The target is a protein phosphatase 2C-like protein from Acuticoccus, possibly a single domain of it.

Target sequence: MASLVARAVRRRHPVLIEVRASVSAPGSPRRANEDGCGSAGLYAWVIDGATGLGDEALLDAPSDAAWLTAVLHEALMAGAEAETRPLELLRSAANVATERFNAERRRAPRERYEVPTAAVMLARFGDVIEIVELGDCGLWIETDGVMHRVGGSDQQRQWENESARRLMGGGQGRTPEVTAYLRTVRNTANTPEGYPVFAPDHGSVRRARQHVYGARQGRALLITDGFEAAIDDYGLYDGAGLMAAVEGDVDGTLATIRAVEADDPDCTRYPRFKRSDDATALMLRFAAD

Starting binder sequence: VSEETLERAKENFKAVARILMRLDGDEVDDSLIDTDLTPVAKNGKGIYVFEGRYKQYTVPVVA

Modelled complex:
Amino acid sequence: MASLVARAVRRRHPVLIEVRASVSAPGSPRRANEDGCGSAGLYAWVIDGATGLGDEALLDAPSDAAWLTAVLHEALMAGAEAETRPLELLRSAANVATERFNAERRRAPRERYEVPTAAVMLARFGDVIEIVELGDCGLWIETDGVMHRVGGSDQQRQWENESARRLMGGGQGRTPEVTAYLRTVRNTANTPEGYPVFAPDHGSVRRARQHVYGARQGRALLITDGFEAAIDDYGLYDGAGLMAAVEGDVDGTLATIRAVEADDPDCTRYPRFKRSDDATALMLRFAAD
Amino acid sequence: VSEETLERAKENFKAVARILMRLDGDEVDDSLIDTDLTPVAKNGKGIYVFEGRYKQYTVPVVA
């Protein structure tokens, strides 16, 4: 039997993750799902690939955004080791994505809006919860009787909703004027005047936001904006309500969101650029064994 | 906010900061921990959330 000192060291139990529910679904059966989610070891993540604005795809995949989501997901699965810090993992993923993008693209992008981008929320559940994020994915953490919100009320999301309202509803079939406007915004991605987002560019992770929570047990809900809309736009849930609904019946919760969107097909009640977005949720519990 | 509640928040924040020091590969040194916390929320049960900063990290703590 190990000594009292060795036993004390071995009694320091690591945090473990239990995935309770997950879903990732395209906004339309006719379009590729550009979202992703996963977990490995102490890590969990959601990914929201930004729909391309170019006239042609650069990559051999269902879409350039789906390509990037898959590459990022694979890199996170492969690199999610217990001692690796989340920011370093995400940097490694950006390096892999950059190498593969340069090797696999049919041609160089002519403008920044042709470069695929993704939002990502990446959390490591260790002695503290370390979180890195780029873009507008959301994370809700319930611990010690308190709900914490990470991301989701992003100024970019609010700006996008206002832009949709000004352009008289997004709906299906974006006009050339909407597309040109969105290209102008996407051209600012990862510039000092623009917004940080995950990209196949070594520097894209430099401006990732970091959060830390001192908790070793609780529940967490990771979502893309297709699910977070149920809180922020549709008013169907608060954070605790969405967490409970997803844990209880994730498919039914998604169906409720889709019903609201189907009842607003012109995007006039809820200004948005498309009827339904890709929607992803990953619900987990974490605790020391 | 009572003095006791604030002291609990400071101790909770210091515990997280010490973990971050170790994760960053630094020597743990309490004198480098700035405990000037900002109250940021109070829930319906009277539980406070404070926010401290350590390096680039923003750290919410509950008391």
């Amino acid at each position: 039997m190990a000594s009292l000192v060795a036993r004390a060291v071995r009694r320091r139990h690591p945090v473990l993750i239990e995935v309770r529910a997950s879903v990732s679904a395209p906004g339309s059966p006719r379009r590729a799902n550009e979202d992703g989610c996963g977990s490995a070891g102490l890590y969990a993540w959601v990914i929201d690939g930004a729909t391309g604005l170019g006239d042609e795809a650069l990559l051999d995949a269902p879409s350039d955004a789906a390509w990037l989501t898959a590459v990022l997901h694979e890199a996170l699965m492969a690199g999610a080791e217990a001692e690796t810090r989340p920011l370093e993992l995400l940097r490694s993923a950006a390096n892999v994505a950059t190498e593969r993008f340069n090797a696999e693209r049919r041609r160089a992008p002519r403008e920044r809006y042709e470069v695929p981008t993704a939002a990502v929320m990446l959390a490591r559940f260790g002695d503290v919860i370390e979180i890195v994020e780029l873009g507008d994915c959301g994370l809700w953490i319930e611990t010690d009787g308190v709900m914490h919100r990470v991301g989701g009320s992003d100024q970019q999301r609010q700006w996008e909703n206002e832009s949709a309202r000004r352009l008289m509803g997004g709906g299906q079939g974006r006009t050339p004027e909407v597309t040109a406007y969105l290209r102008t915004v996407r051209n600012t991605a990862n510039t000092p005047e623009g917004y940080p987002v995950f990209a196949p560019d070594h520097g894209s992770v430099r401006r990732a936001r970091q959060h830390v929570y001192g908790a070793r047990q609780g529940r967490a809900l990771l979502i893309t904006d297709g699910f977070e809309a149920a809180i922020d736009d549709y008013g169907l849930y608060d954070g605790a309500g969405l967490m409970a609904a997803v844990e209880g019946d994730v498919d039914g919760t998604l169906a409720t969101i889709r019903a609201v969107e189907a009842d607003d097909p012109d995007c006039t009640r809820y200004p948005r650029f498309k009827r339904s977005d890709d929607a992803t949720a990953l619900m987990l519990r974490f605790a020391a064994d | 906010v009572s003095e006791e509640t604030l002291e609990r928040a400071k101790e909770n924040f210091k515990a997280v900061a010490r973990i971050l020091m170790r994760l960053d590969g630094d020597e743990v040194d309490d004198s480098l921990i700035d405990t000037d916390l900002t109250p940021v929320a109070k829930n319906g049960k009277g539980i406070y959330v404070f926010e401290g900063r350590y390096k680039q990290y923003t750290v919410p703590v509950v008391a």

All structures and binding effects here are predictions from computer-modelled interfaces, not measurements.

## Step 1: L23Y and V62T

Q: What happens when the starting binder takes L23Y in helix 1 and V62T in strand 3?

A: It is expected to be a stronger binder, and both mutations are kept. Like the leucine, Y23 rests against target R85 and hydrogen-bonds to it through the binder's backbone. It also contacts target E130 and hydrogen-bonds to target R124 and the D127 backbone. T62 simply keeps the valine's contact with target V146. The tyrosine seems the likelier cause, but neither mutation is tested alone.

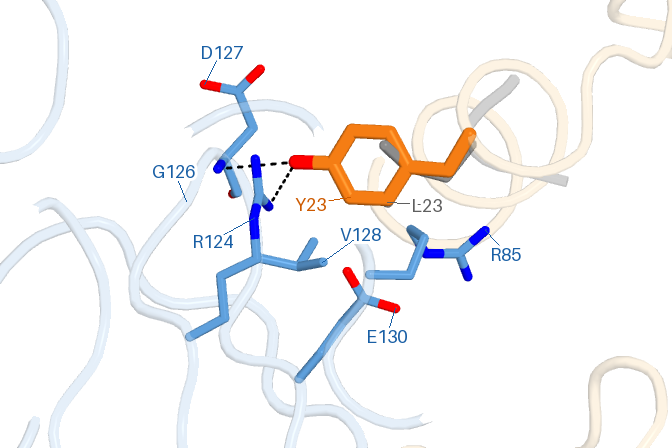
L23Y near target R85, R124, D127 and E130, with the old side chain gray, the new one orange and target residues blue. The close-ups each come from a single predicted structure, whose polar contacts are dashed; the discussion ignores those that don't recur across predictions.

## Step 2: R22Q

Q: Does R22Q, next door in the binder's helix, make a difference?

A: Predicted binding is about the same, so R22 stays. Neither side chain holds a steady contact with the target, which may explain the indifference. Binder I47 picks up a contact with target G145, to no evident benefit.

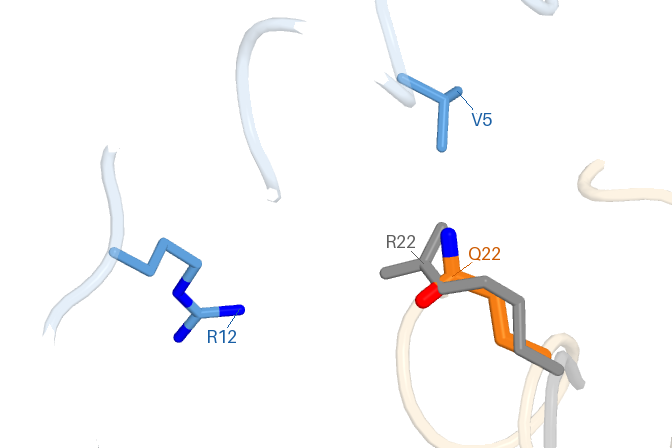
R22Q, shown with target V5 and R12.

## Step 3: L20F

Q: How does the binder fare with L20F in helix 1?

A: A far weaker binder is expected, and L20 is retained. The leucine sits against target V212, whereas the variant cannot be placed on the target with confidence. The rigid ring may be too bulky for this spot.

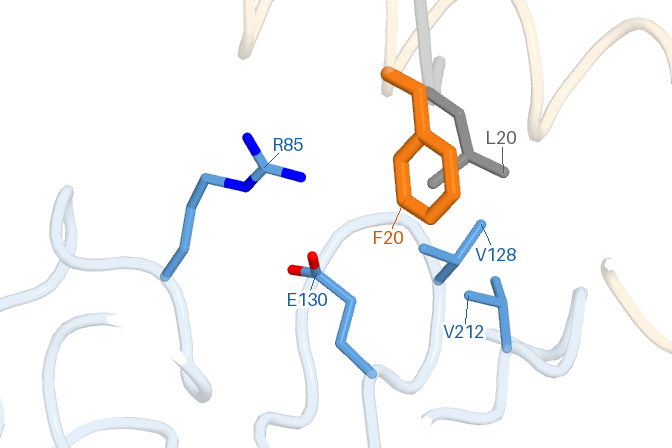
L20F among target R85, V128, E130 and V212.

## Step 4: Y23Q

Q: What does Y23Q do, trading the binder's ring for an amide?

A: This variant is expected to be a much weaker binder than the best design so far, which keeps Y23. Glutamine preserves the contacts with target R85 but loses those with R124, D127 and E130. A shorter, neutral side chain apparently fails to engage this charged patch.

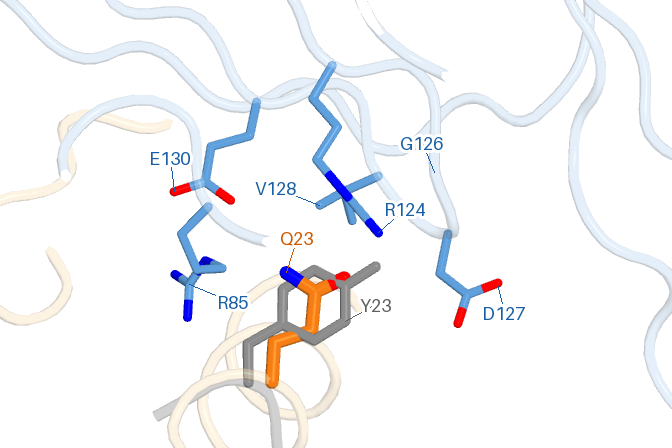
Y23Q beside target R85, R124, D127 and E130.

## Step 5: Y23E and Q56S

Q: What comes of pairing Y23E in the binder's helix with Q56S in a loop?

A: Binding is expected to be roughly unchanged, and neither mutation is adopted. E23 forms salt bridges with target R85 and R124, but lies near the negative charge of target E130. S56 hydrogen-bonds to target Q210, which the glutamine only grazed. Binder V16, Y57 and T58 gain contacts with target V212, E130 and Q210, respectively. These gains may offset the repulsion and the missing ring, though the two mutations' effects cannot be separated.

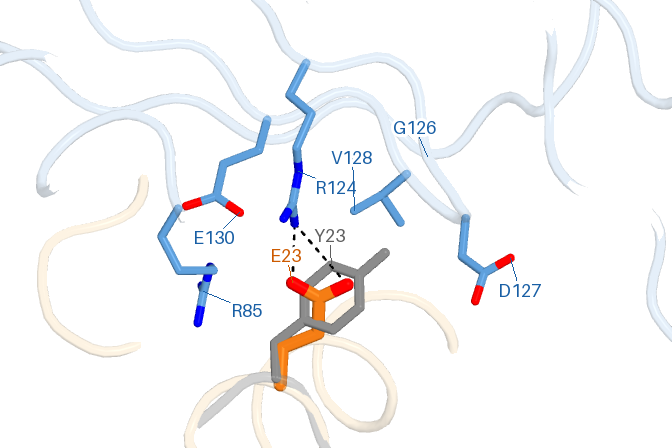
Y23E with target R85, R124, D127 and E130.

## Step 6: V59I

Q: What is the effect of V59I, which adds one carbon in the binder's strand 3?

A: The result is expected to be a stronger binder and becomes the best design so far. Valine scarcely reaches target V212, while isoleucine settles against it, plausibly improving the hydrophobic fit. Binder Y57 also switches its hydrogen bond from target R85 to Q210, binder P60 meets target H148, and binder T62 hydrogen-bonds to target D144.

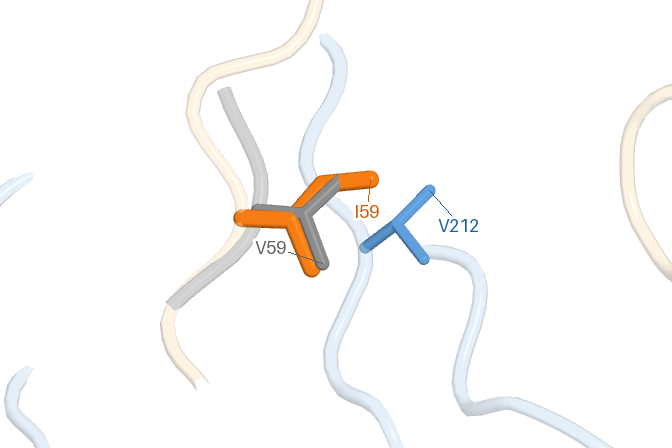
V59I next to target V212.

## Step 7: L20K and Y57L

Q: How does the binder respond to L20K in helix 1 together with Y57L in strand 3?

A: It is expected to be a far weaker binder, so both are dropped. Both original residues touch target V212, and Y57 also contacts target H211 and hydrogen-bonds to Q210. No reliable complex emerges for the variant. A charge beside the target's valine or the loss of the ring could be responsible.

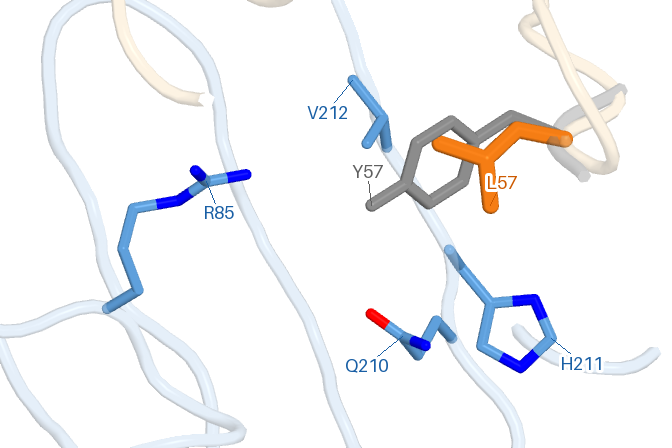
Y57L, laid onto the earlier design's pose, with target R85, Q210, H211 and V212.

## Step 8: I47Y

Q: What follows from I47Y in the binder's strand 2?

A: A weaker binder is expected, and I47 remains. Isoleucine lies against target V146, but tyrosine only brushes target D144. Binder V49 loses target V146 as well, binder N43 loses its hydrogen bond to the target G145 backbone, and binder P60 leaves target H148. The larger ring seems to unsettle its neighbours.

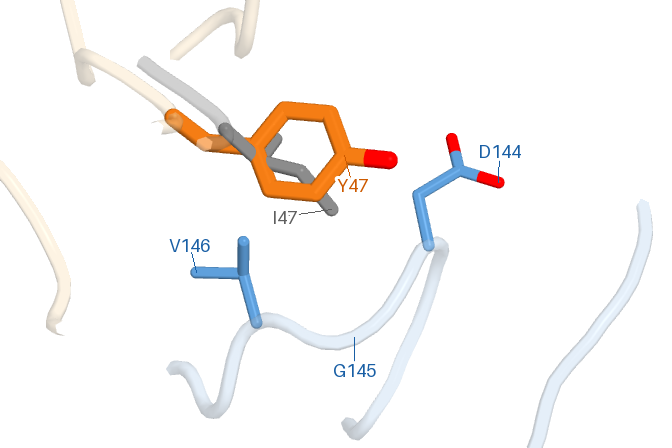
I47Y near target D144, G145 and V146.

## Step 9: I47S

Q: And a small polar side chain at the same position, I47S?

A: This too is expected to be a weaker binder and is set aside. Serine hardly reaches target V146, and binder N43 again loses its bond to target G145. Taken with the tyrosine, this suggests that the spot suits a medium-sized aliphatic side chain.

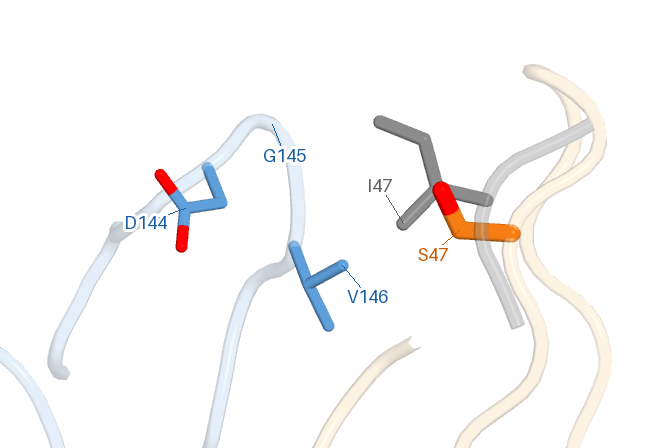
I47S near target D144, G145 and V146.

## Step 10: L20R and Q56E

Q: What if the binder gains two charges, L20R in the helix and Q56E in the loop?

A: The pair is expected to make a much weaker binder, and neither is kept. Beforehand, L20 contacts target V212 and Q56 just skims target Q210. Afterwards, no binding arrangement is predicted with confidence. Given the result of L20F alone, replacing the leucine is the main suspect, although Q56E may contribute.

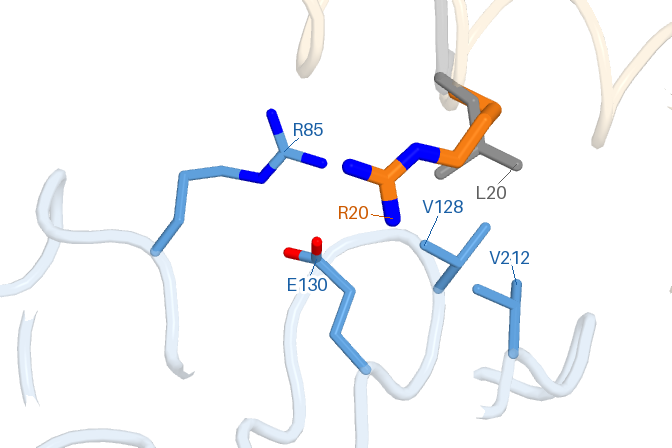
L20R, laid onto the earlier design's pose, with target R85, V128, E130 and V212.

## Step 11: Y23W

Q: How does a larger aromatic, Y23W, perform in the binder's helix?

A: A far weaker binder is expected, so Y23 stays. Tryptophan leans on target R85 and R124 but lacks the hydrogen bonds to both, along with the contact to target E130. Binder P60 also loses target H148. Aromatic bulk alone appears insufficient among these charged residues.

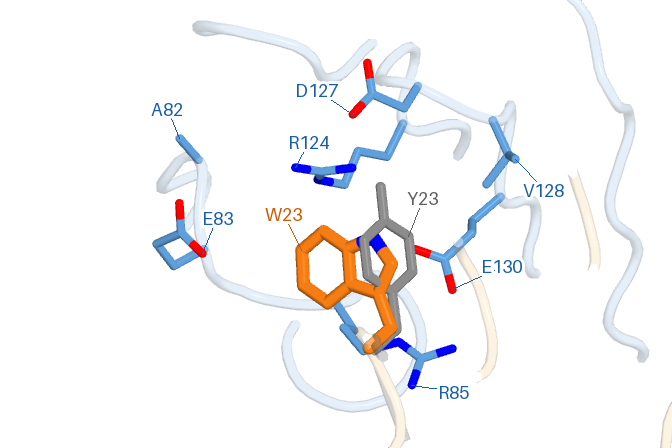
Y23W amid target R85, R124, D127 and E130.

## Step 12: Y57W

Q: What does the same exchange do in the binder's strand 3, as Y57W?

A: It is expected to give a weaker binder and is not carried forward. Tryptophan still lies along target Q210, H211 and V212, but the hydrogen bond to Q210 is gone. The missing hydroxyl or the extra bulk may account for the decline.

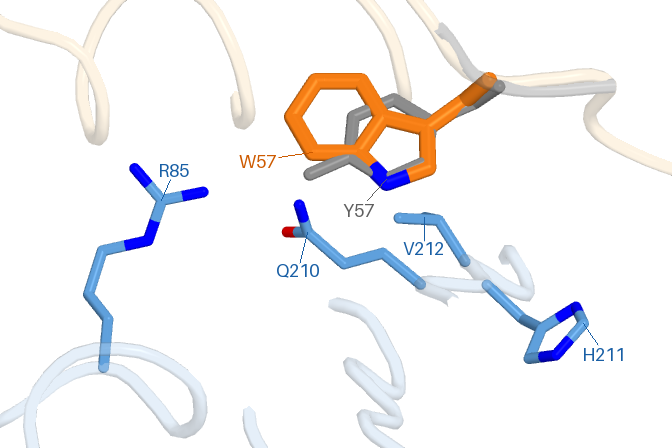
Y57W alongside target R85, Q210, H211 and V212.

## Step 13: I19F and D24T

Q: Where do I19F and D24T, both in helix 1, leave the binder?

A: It is expected to be a far weaker binder, and both are discarded. In the best design so far, I19 touches target D127 and V128, and D24 forms a salt bridge with target R85. The variant has no dependable placement. Crowding by the ring, loss of the charge pair, or both could explain it.

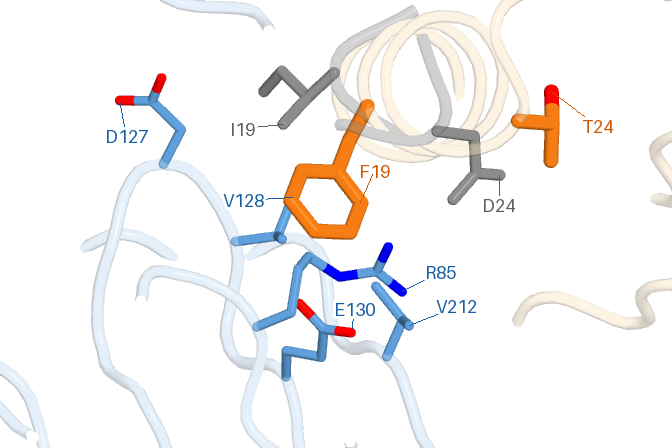
I19F and D24T with target R85, D127 and V128.

## Step 14: P60Y

Q: What changes with P60Y in the binder's strand 3?

A: A stronger binder is expected, and the mutation is kept. Proline contacts target H148 and Y213. Tyrosine retains both, reaches target V150 and H211, and hydrogen-bonds to H211, while its backbone pairs with those of target V212 and G214. Proline has no backbone NH, so replacing it probably helps the strands pair.

Binder V40 and A41 now meet target H148, and binder N43 rests on target G145. The gain comes even though binder Y23 and Y57 lose their hydrogen bonds to target R124 and Q210, respectively, and binder I59 loses target V212.

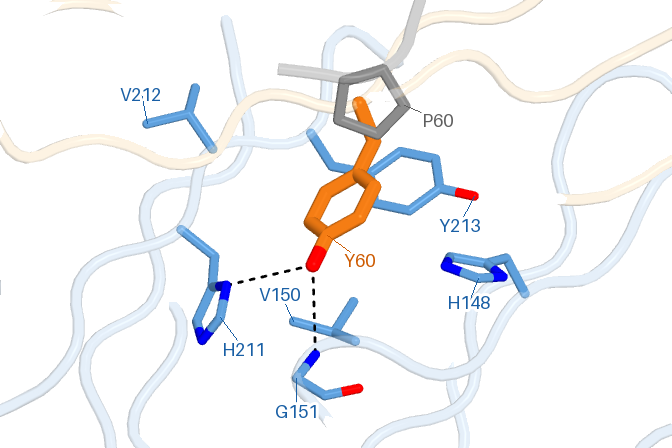
P60Y among target H148, V150, H211, V212 and Y213.

## Step 15: T58S

Q: Does T58S, removing a methyl group from the binder's strand 3, matter?

A: The variant is expected to bind about as well, and T58 stays. Either residue pairs with target Q210 and V212 through backbone hydrogen bonds, which probably makes the methyl dispensable.

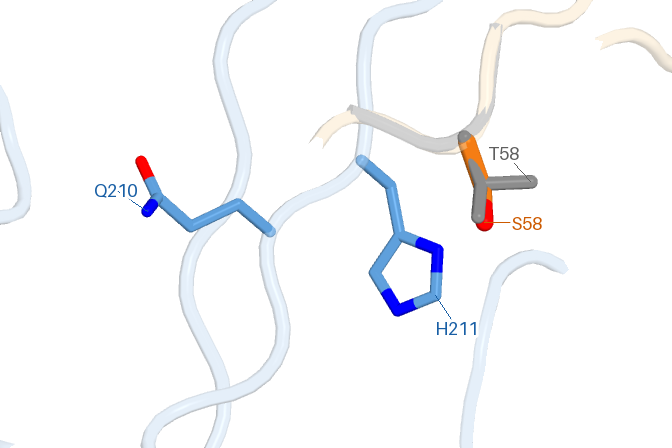
T58S beside target Q210 and H211.

## What the target wants

The best design overall carries L23Y, V59I, P60Y and V62T, and is expected to be a far stronger binder than the starting design.

Final binder sequence: VSEETLERAKENFKAVARILMRYDGDEVDDSLIDTDLTPVAKNGKGIYVFEGRYKQYTIYVTA

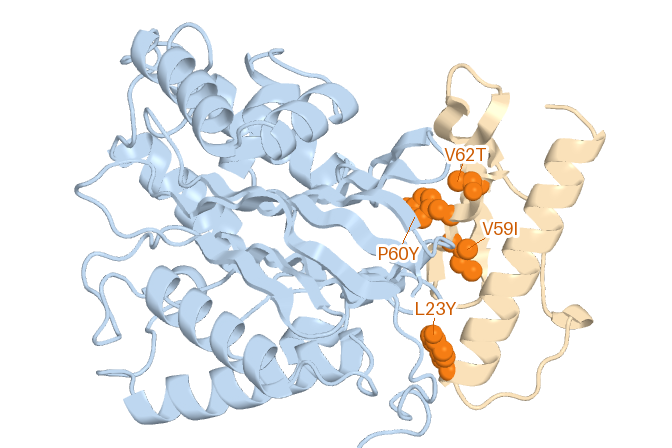
The whole final complex, with the target pale blue, the binder pale orange and side chains that differ from the start as orange spheres.

The predictions favor a binder strand that pairs with the backbone of target Q210, V212 and G214 through binder positions 58 and 60. Threonine and serine serve alike at 58, while tyrosine is preferred to proline at 60 and to tryptophan at 57. Isoleucine is favored over valine at 59, although its contact with target V212 does not persist in the final complex. In strand 2, binder I47 suits target V146 better than serine or tyrosine does.

On the binder's helix, the predictions favor leucine at 20 against target V212, and tyrosine at 23 against target R85 and E130. Glutamate at 23 holds level when accompanied by Q56S, but glutamine and tryptophan are best avoided. So is phenylalanine at 20, and probably a positive charge there, though that is tried only alongside other mutations. Binder I19 against target V128 and the salt bridge from binder D24 to target R85 also look worth keeping, since changing them together is predicted to weaken binding greatly.